The binder covers a surface formed by a helix and a neighbouring beta strand on an OmpA family protein from a Nitrospinota bacterium. It is a nanobody of 121 residues, with binding loops CDR1, CDR2 and CDR3.

Target sequence: MTVAGNNIIKQVFELLHQFNYDVKIEGHTDNAPIRTERFPSNWELSAARAAEVARELVEAGFPPTQLSIEGFAQYRPKVPNDSPQARATNRRIEIVYQRGSVRKHMVDVLRRNNR

Starting nanobody: QVQLVESGGGLVQAGGSLRLSCAASGYTVAEYDNGWFRQAPGKEREGVAAMLQEYPVLLYADSVKGRFTISRDKGKNTVYLQMDSLKPEDTATYYCAALDSDKRPDEPDHWGQGTQVTVSS

In silico complex, binder last:
Amino acid sequence: MTVAGNNIIKQVFELLHQFNYDVKIEGHTDNAPIRTERFPSNWELSAARAAEVARELVEAGFPPTQLSIEGFAQYRPKVPNDSPQARATNRRIEIVYQRGSVRKHMVDVLRRNNR
Amino acid sequence: QVQLVESGGGLVQAGGSLRLSCAASGYTVAEYDNGWFRQAPGKEREGVAAMLQEYPVLLYADSVKGRFTISRDKGKNTVYLQMDSLKPEDTATYYCAALDSDKRPDEPDHWGQGTQVTVSS
Repeated sequence: MTVAGNNIIKQVFELLHQFNYDVKIEGHTDNAPIRTERFPSNWELSAARAAEVARELVEAGFPPTQLSIEGFAQYRPKVPNDSPQARATNRRIEIVYQRGSVRKHMVDVLRRNNR
Repeated sequence: QVQLVESGGGLVQAGGSLRLSCAASGYTVAEYDNGWFRQAPGKEREGVAAMLQEYPVLLYADSVKGRFTISRDKGKNTVYLQMDSLKPEDTATYYCAALDSDKRPDEPDHWGQGTQVTVSS
């Protein structure tokens, strides 16, 4: 899986650059069963896919201390799994970004004021 | 020449829904990363939702996750933002964008003119 050169993540980050953001990467599958040595279930598959995206973000310069991953297997479908197209839609990564915790804002204010 | 036209904005009560549309011409929506951004008066523009070109990698701001859904219809060459459970804090001008995911020197990002969404309490 590739995030096409990570350009959109970089552009979203640049537009939001005034805030200290935390990012959560959610992996999702369709309802097709999987059982392999590497991926005994869709739980492992979805978590591994989220981890791949996390590695790409770190390589693109995102702070690793502000990333987390979650795997949801097939249990959070975007649409019912009743066609090949619907299953393709459910096989996805969702990236949720939020303004950072208040823990960092006070430090930034003090640094500005000590100039 | 790439053109993006937003529609579907308006005045709505809190808890209501709107669907924004971004009709694209001069390109196929599947050839770009697509995003929705918003700007309230006196605030900086912020990213709301985005969809990558080739994989269904979706990005959402935490403030809208679970309430807003980005999608596209290749047949109509249109990107949508379904907005449910609207709050007064969602009041802003909403812009769609076509973002070039892999070409730096060739073409700038493309933006629509914006559509106003006003959520009354």

Numbering runs sequentially along each chain and follows no antibody scheme. At the start, binder residues 56 to 62 lie along the target strand, making backbone hydrogen bonds to its Ile93, Ile95 and Tyr97. Other binder side chains meet the target helix at Ile8, Gln11 and Leu15.

All structures and effects on binding here are computed by a model, not measured. Each variant is compared with the parent sequence, the best design so far. Substitutions are always in the binder.

## Variant 1

What does Val57Glu/Leu59Phe do in CDR2, where Val57 rests on target Ile93, and Leu59 on target Ile95 and Tyr97?

Prediction: The variant is predicted to bind far worse, and the model cannot place it reliably. A charge beside a hydrophobic residue may be costly, as may a rigid ring in place of leucine.

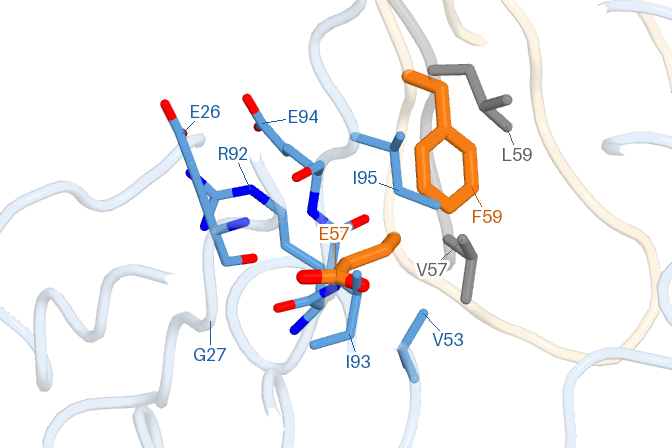
Val57Glu/Leu59Phe is laid onto the parent's pose near target Ile93 and Ile95, with old side chains gray, new ones orange and target residues blue. In every panel, a dashed line is a polar contact in that particular model; the text counts only contacts that most of the models share.

## Variant 2

Leu59 meets target Ile95 and Tyr97, while Leu99 in CDR3 meets target Ile8. How does Leu59Gly/Leu99Tyr fare?

Prediction: By the model, binding is much less likely, and no dependable complex emerges. Glycine removes a hydrophobic side chain and may loosen the strand pairing, though the tyrosine could also contribute.

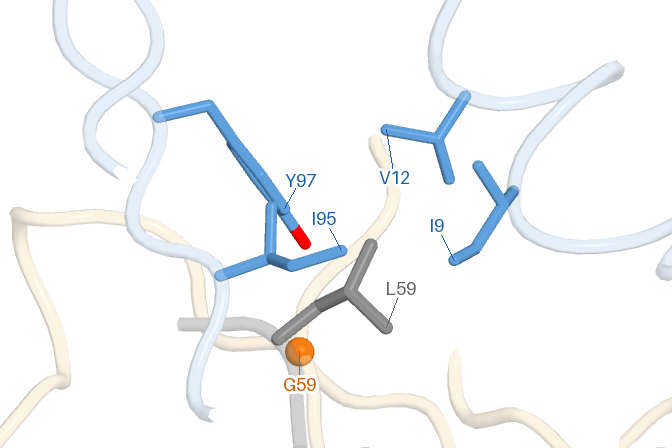
Leu59Gly is shown with target Val12, Ile95 and Tyr97.

## Variant 3

Leu58 touches target Lys78 and Glu94, and its backbone bonds to target Ile93 and Ile95. Leu59 lies against target Ile95 and Tyr97. What follows from Leu58Ile/Leu59Tyr?

Prediction: Far worse binding is expected, with the binder's position left uncertain. Isoleucine branches next to the backbone and tyrosine adds bulk, so either might disturb the paired strands.

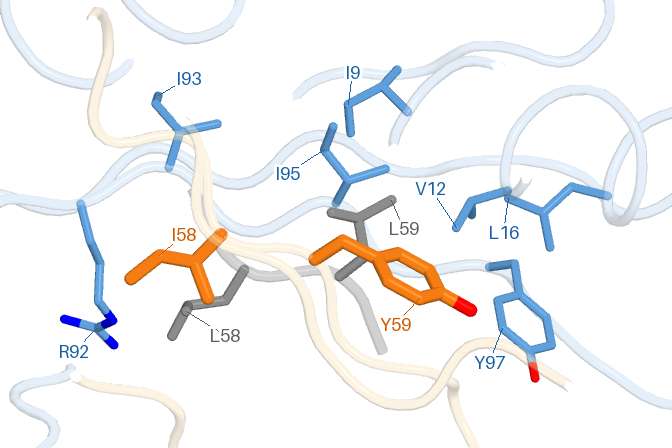
Leu58Ile/Leu59Tyr appears beside target Arg92, Ile93, Ile95 and Tyr97.

## Variant 4

What happens with Val57Pro/Leu58Ile, given that Val57 contacts target Ile93 and Leu58 bonds to the backbone of target Ile93 and Ile95?

Prediction: This variant is also much less likely to bind, by the model, which finds no convincing arrangement. Proline suits beta strands poorly, but Leu58Ile, shared with the previous variant, is a suspect too.

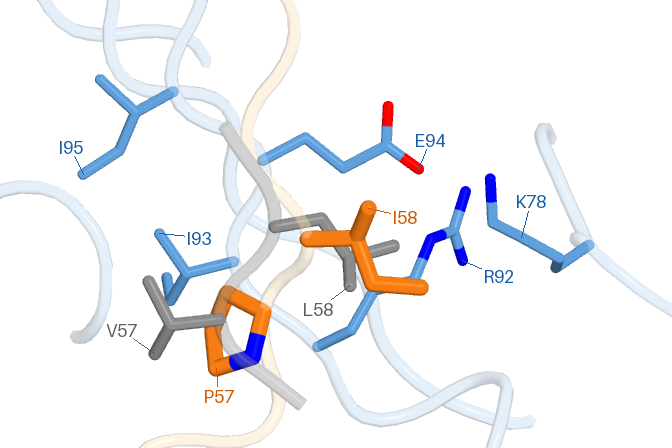
Val57Pro/Leu58Ile is overlaid on the parent's pose near target Lys78, Ile93 and Glu94.

## Variant 5

Val57 sits against target Ile93, and the Leu58 side chain against target Lys78 and Glu94. What about Val57Ile/Leu58Tyr?

Prediction: It is predicted to bind better and becomes the parent sequence. Ile57 reaches target Ile8 and Ile95 as well as Ile93. Tyr58 keeps the earlier contacts and backbone bonds and adds target Arg92. Elsewhere, binder Ile70 gains a backbone hydrogen bond to target Lys78, while binder Glu46 loses its salt bridge to target Arg99. The gain plausibly comes from fuller hydrophobic packing, a ring that suits long charged side chains, or both.

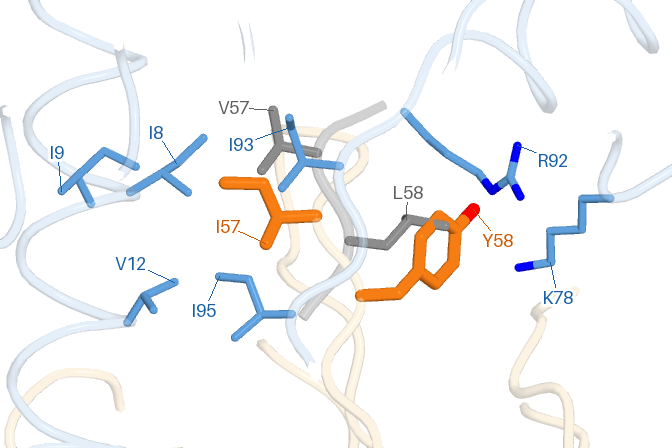
Val57Ile/Leu58Tyr is drawn with target Ile8, Lys78, Arg92, Ile93 and Ile95.

## Variant 6

In CDR3, Asp102 has no lasting target contact and Pro105 touches target Leu15. Does Asp102His/Pro105Tyr make a difference?

Prediction: Predicted binding is about the same, so the parent stays. His102 grazes target Gln11, Tyr105 covers target Val12 and Leu15, and binder Ser101 gains a backbone hydrogen bond to target Gln11. These extra contacts bring no evident benefit.

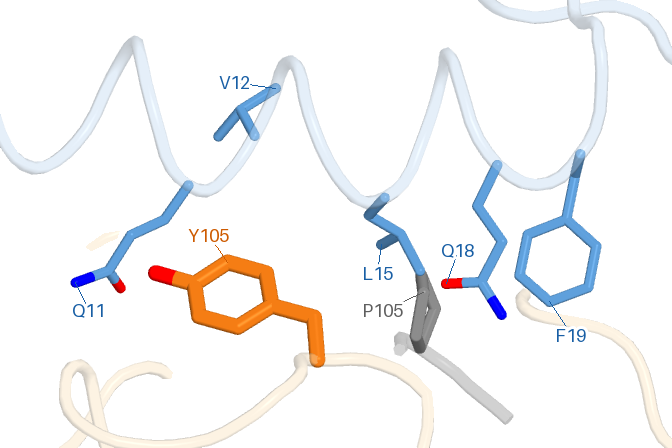
Pro105Tyr is shown near target Val12 and Leu15.

## Variant 7

How does Leu52Val/Pro105Asn compare, when Leu52 in CDR2 lies on target Ile8 and Val12, and Pro105 on target Leu15?

Prediction: The model rates binding as roughly unchanged, and the parent is kept. The binder shifts, with Val52 on target Ile8 and Ile9 and Asn105 making no regular contact. Valine may preserve enough hydrophobic character, and position 105 appears tolerant.

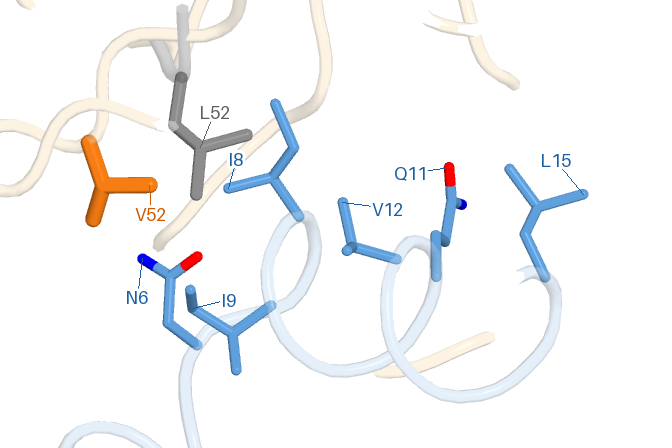
Leu52Val appears with target Ile8, Ile9 and Val12.

## Variant 8

Asp33 in CDR1 only brushes target Gln11, and Glu107 in CDR3 has no consistent partner. What comes of Asp33Ala/Glu107Ser?

Prediction: The variant is more likely to bind, by the model, and is carried forward. Neither new residue holds a steady contact, although binder Pro56 now touches target Arg91. Removing two negative charges may help, but the contacts do not explain the result.

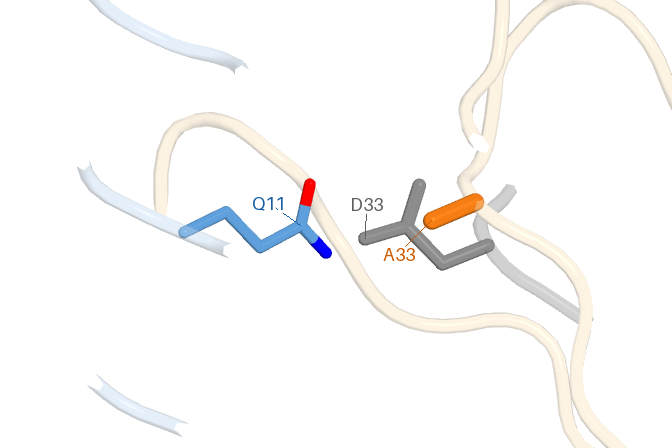
Asp33Ala is shown beside target Gln11.

## Variant 9

Leu59 now contacts target Val12 and Ile95, while Ser101 in CDR3 skims target Asn7 and Gln11. What is the effect of Leu59Tyr/Ser101Leu?

Prediction: Modelled binding is far worse. Tyr59 adds target Leu15 to its contacts, Leu101 rests on target Gln11, and the binder moves. A ring between the target's helix and strand may force an awkward fit despite touching more residues.

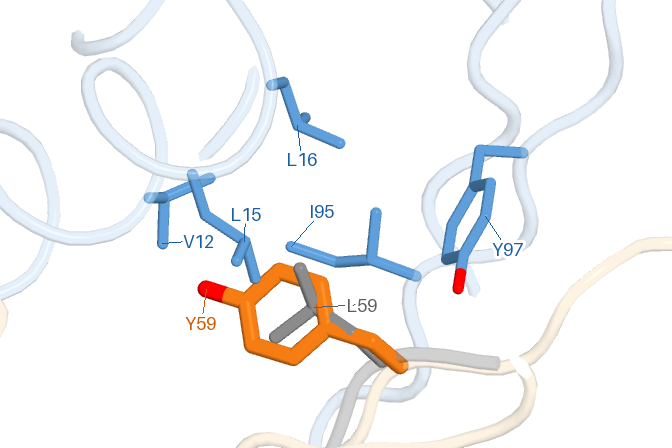
Leu59Tyr is drawn among target Val12, Leu15 and Ile95.

## Variant 10

What does Leu52Lys/Leu59Thr do, with Leu52 against target Ile8 and Leu59 against target Val12 and Ile95?

Prediction: It is predicted to bind much worse. Lys52 still meets target Ile8, while Thr59 touches target Ile95 and Tyr97 but loses Val12 on the helix. Both substitutions put polar groups on a hydrophobic surface, which probably costs favorable burial.

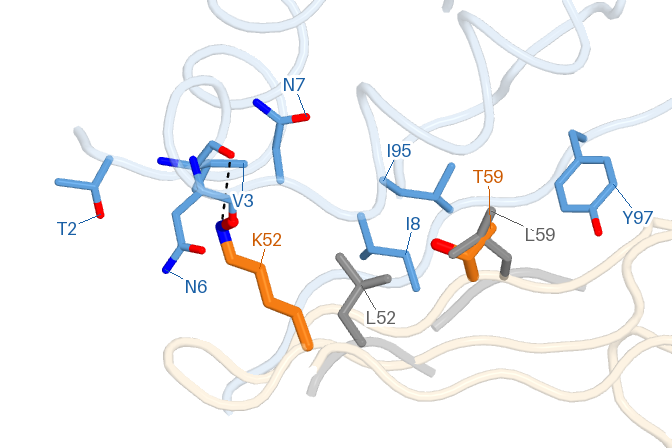
Leu52Lys/Leu59Thr appears with target Ile8, Ile95 and Tyr97.

## Variant 11

Tyr58 lies against target Lys78, Arg92 and Glu94, and Ser101 lightly touches target Asn7 and Gln11. How does the model treat Tyr58Lys/Ser101Phe?

Prediction: Binding becomes far less likely in the model, with no trustworthy placement. Lysine could be repelled by target Lys78 and Arg92, and phenylalanine may be too large for its spot on the helix.

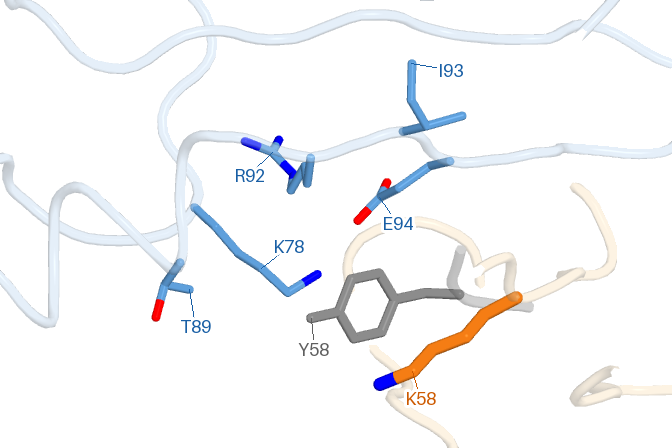
Tyr58Lys is shown near target Lys78, Arg92 and Glu94.

## Variant 12

Ser101 makes glancing contact with target Asn7 and Gln11, and Asp109, also in CDR3, now has no steady partner. What about Ser101Thr/Asp109Tyr?

Prediction: Better binding is predicted, and this becomes the parent sequence. Thr101 lies against target Lys10 and Gln11, with a backbone hydrogen bond to Lys10. Tyr109 hydrogen bonds to the backbone of target Glu14. The binder shifts, and its Leu59 trades target Val12 for Leu15 and Leu16. Together the substitutions seem to anchor CDR3 on the helix's polar residues, though their shares cannot be separated.

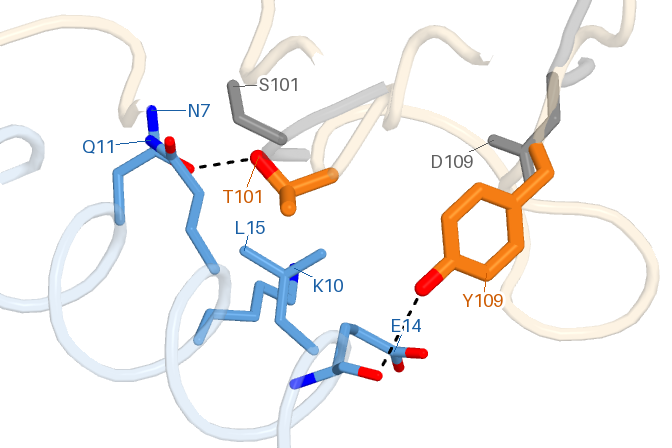
Ser101Thr/Asp109Tyr is drawn with target Lys10, Gln11 and Glu14.

## Variant 13

Leu59 sits among target Leu15, Leu16, Ile95 and Tyr97, and Tyr109 bonds to the backbone of target Glu14. What results from Leu59Tyr/Tyr109Lys?

Prediction: The model expects far worse binding. Tyr59 contacts target Val12, Phe13 and Ile95, Lys109 finds no lasting partner, and binder Thr101 stops packing against target Lys10. All variants with a ring at 59 have fared badly, suggesting a poor fit, but the lost hydrogen bond may matter too.

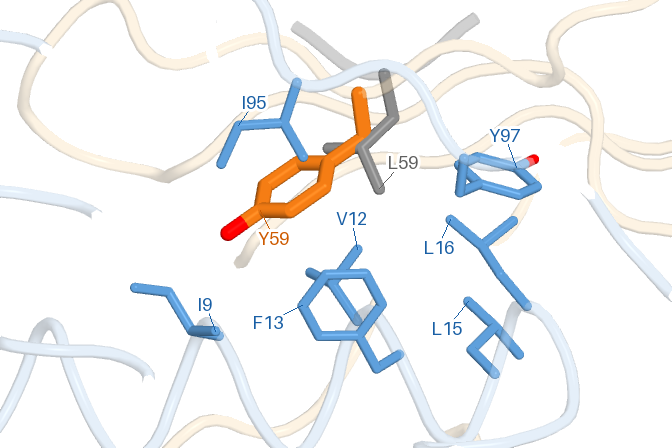
Leu59Tyr appears among target Val12, Phe13, Leu15, Leu16 and Ile95.

## Variant 14

Leu52 covers target Ile8, Gln11 and Val12, while Leu59 bridges target Leu15 and Leu16 to Ile95 and Tyr97. How does Leu52Gln/Leu59Ile fare?

Prediction: It is less likely to bind, by the model. Gln52 retains only target Ile8. Ile59 keeps the strand contacts but meets target Val12 in place of Leu15 and Leu16. Polarity at 52 or altered branching at 59 may weaken packing on the helix.

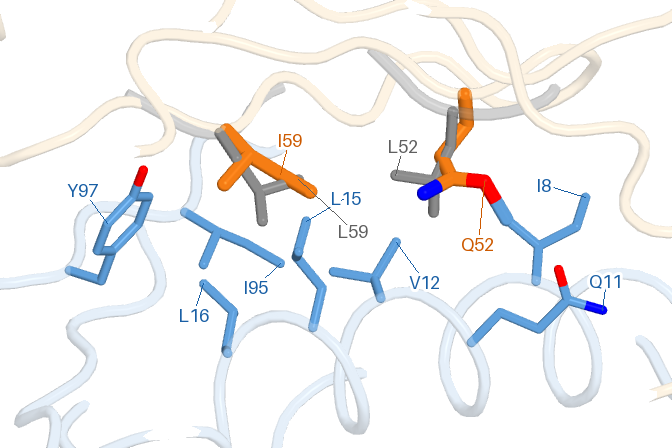
Leu52Gln/Leu59Ile is shown with target Ile8, Val12, Leu15, Leu16 and Ile95.

## Variant 15

What changes with Pro108Ile/Tyr109Leu in CDR3, where Pro108 just reaches target Glu14 and Tyr109 bonds to that residue's backbone?

Prediction: The variant is predicted to bind worse. Neither new residue stays in contact, and binder Thr101 loses its packing on target Lys10. Leucine's side chain cannot hydrogen bond, and removing proline may also relax the loop.

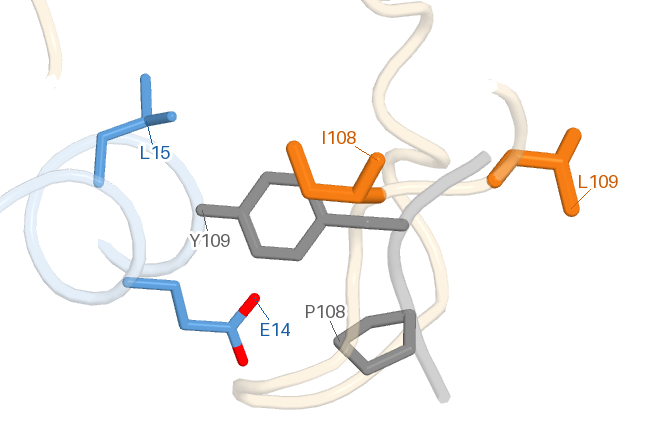
Pro108Ile/Tyr109Leu is drawn near target Glu14 and Leu15.

## Variant 16

In CDR2, Ala50 contacts target Leu15, and Ile57 contacts target Ile93 and Ile95. What does Ala50Val/Ile57Phe do?

Prediction: Computed binding is worse. Phe57 adds target Ile8, Val12 and Val53, yet Val50 only grazes target Leu15, and binder Thr101 again loses its packing on target Lys10. The added bulk may unsettle the fit against the helix.

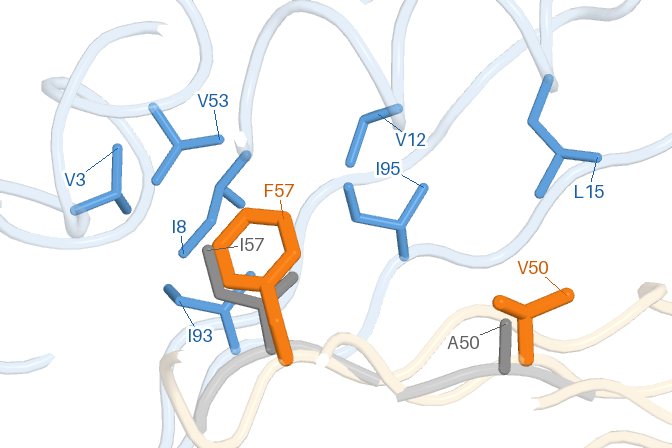
Ala50Val/Ile57Phe appears with target Ile8, Leu15, Val53, Ile93 and Ile95.

## Variant 17

Tyr55 in CDR2 rests on target Ile8. Tyr58 rests on target Arg92 and bonds to the backbone of target Ile93 and Ile95. What follows from Tyr55Arg/Tyr58Pro?

Prediction: By the model, it is far less likely to bind, and its position is unresolved. Proline lacks the backbone NH used in strand pairing, and arginine may suit target Ile8 poorly.

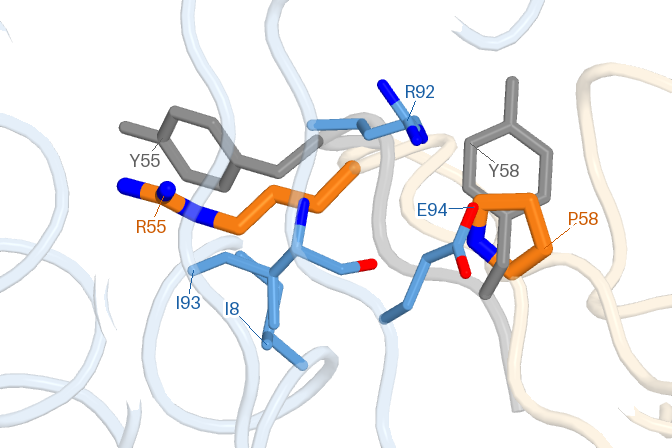
Tyr55Arg/Tyr58Pro is laid onto the parent's pose near target Ile8, Arg92 and Ile93.

## Variant 18

What is the effect of Tyr58Thr/Leu99Thr, when Tyr58 pairs with the target strand and covers its Arg92, and Leu99 touches target Gln11 and Glu14?

Prediction: Much worse binding is predicted. Thr58 keeps both backbone bonds but loses target Arg92, and Thr99 has no regular contact. The binder shifts, and its Pro56, Leu59 and Thr101 each lose packing. Backbone pairing alone seems insufficient without the surrounding side-chain contacts.

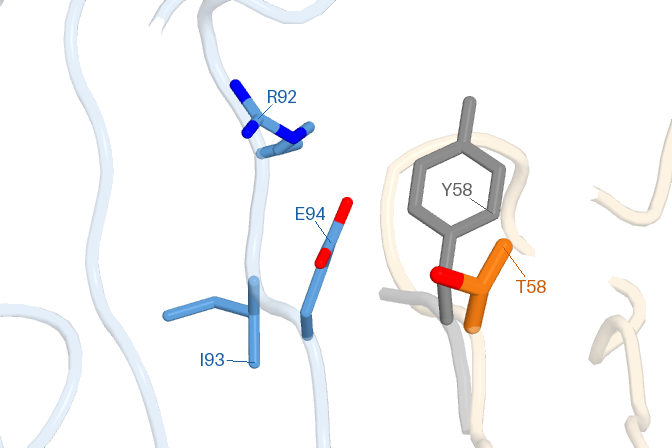
Tyr58Thr is shown with target Arg92, Ile93 and Glu94.

## What the target wants

The best design is variant 12, carrying Asp33Ala/Val57Ile/Leu58Tyr/Ser101Thr/Glu107Ser/Asp109Tyr. It is predicted to bind far better than the start, and the model is confident of its interface.

Final nanobody: QVQLVESGGGLVQAGGSLRLSCAASGYTVAEYANGWFRQAPGKEREGVAAMLQEYPIYLYADSVKGRFTISRDKGKNTVYLQMDSLKPEDTATYYCAALDTDKRPDSPYHWGQGTQVTVSS

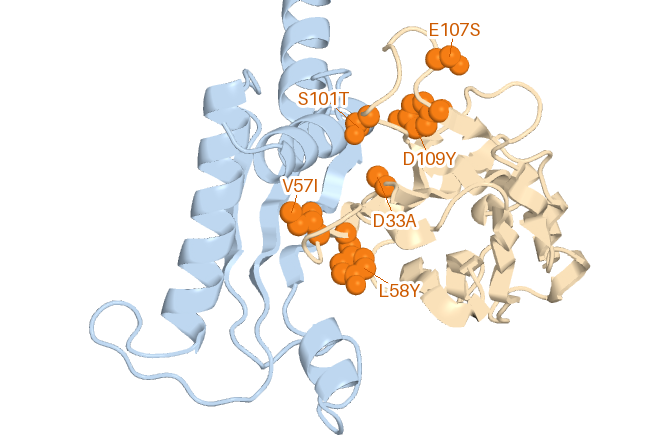
The whole final complex shows the target in pale blue and the binder in pale orange, with side chains that differ from the start as orange spheres.

The predictions favor a binder that pairs with the target strand while gripping the helix. Binder Pro56, Tyr58, Tyr60 and Asp62 supply backbone hydrogen bonds to target Ile93, Ile95 and Tyr97. Framework Lys65 forms salt bridges with target Glu26 and Glu94, and Glu44 with target Arg99.

Along the strand, the model prefers isoleucine at binder position 57, tyrosine at 58 against target Arg92, and leucine at 59 between helix and strand. Every variant replacing Leu59 is predicted to bind worse, although each carries a second substitution. On the helix, the favored binder residues are a small alanine at 50, an aliphatic side chain at 52, leucine at 99, and threonine at 101 together with tyrosine at 109. Losing the acidic side chains at 33 and 107 is favored as a pair.

Since substitutions come in pairs, the cautions are inferences. The predictions argue against proline or charge at binder positions 57 and 58, isoleucine or threonine at 58, rings at 57 or 59, polar residues at 52, and large hydrophobic residues at 101.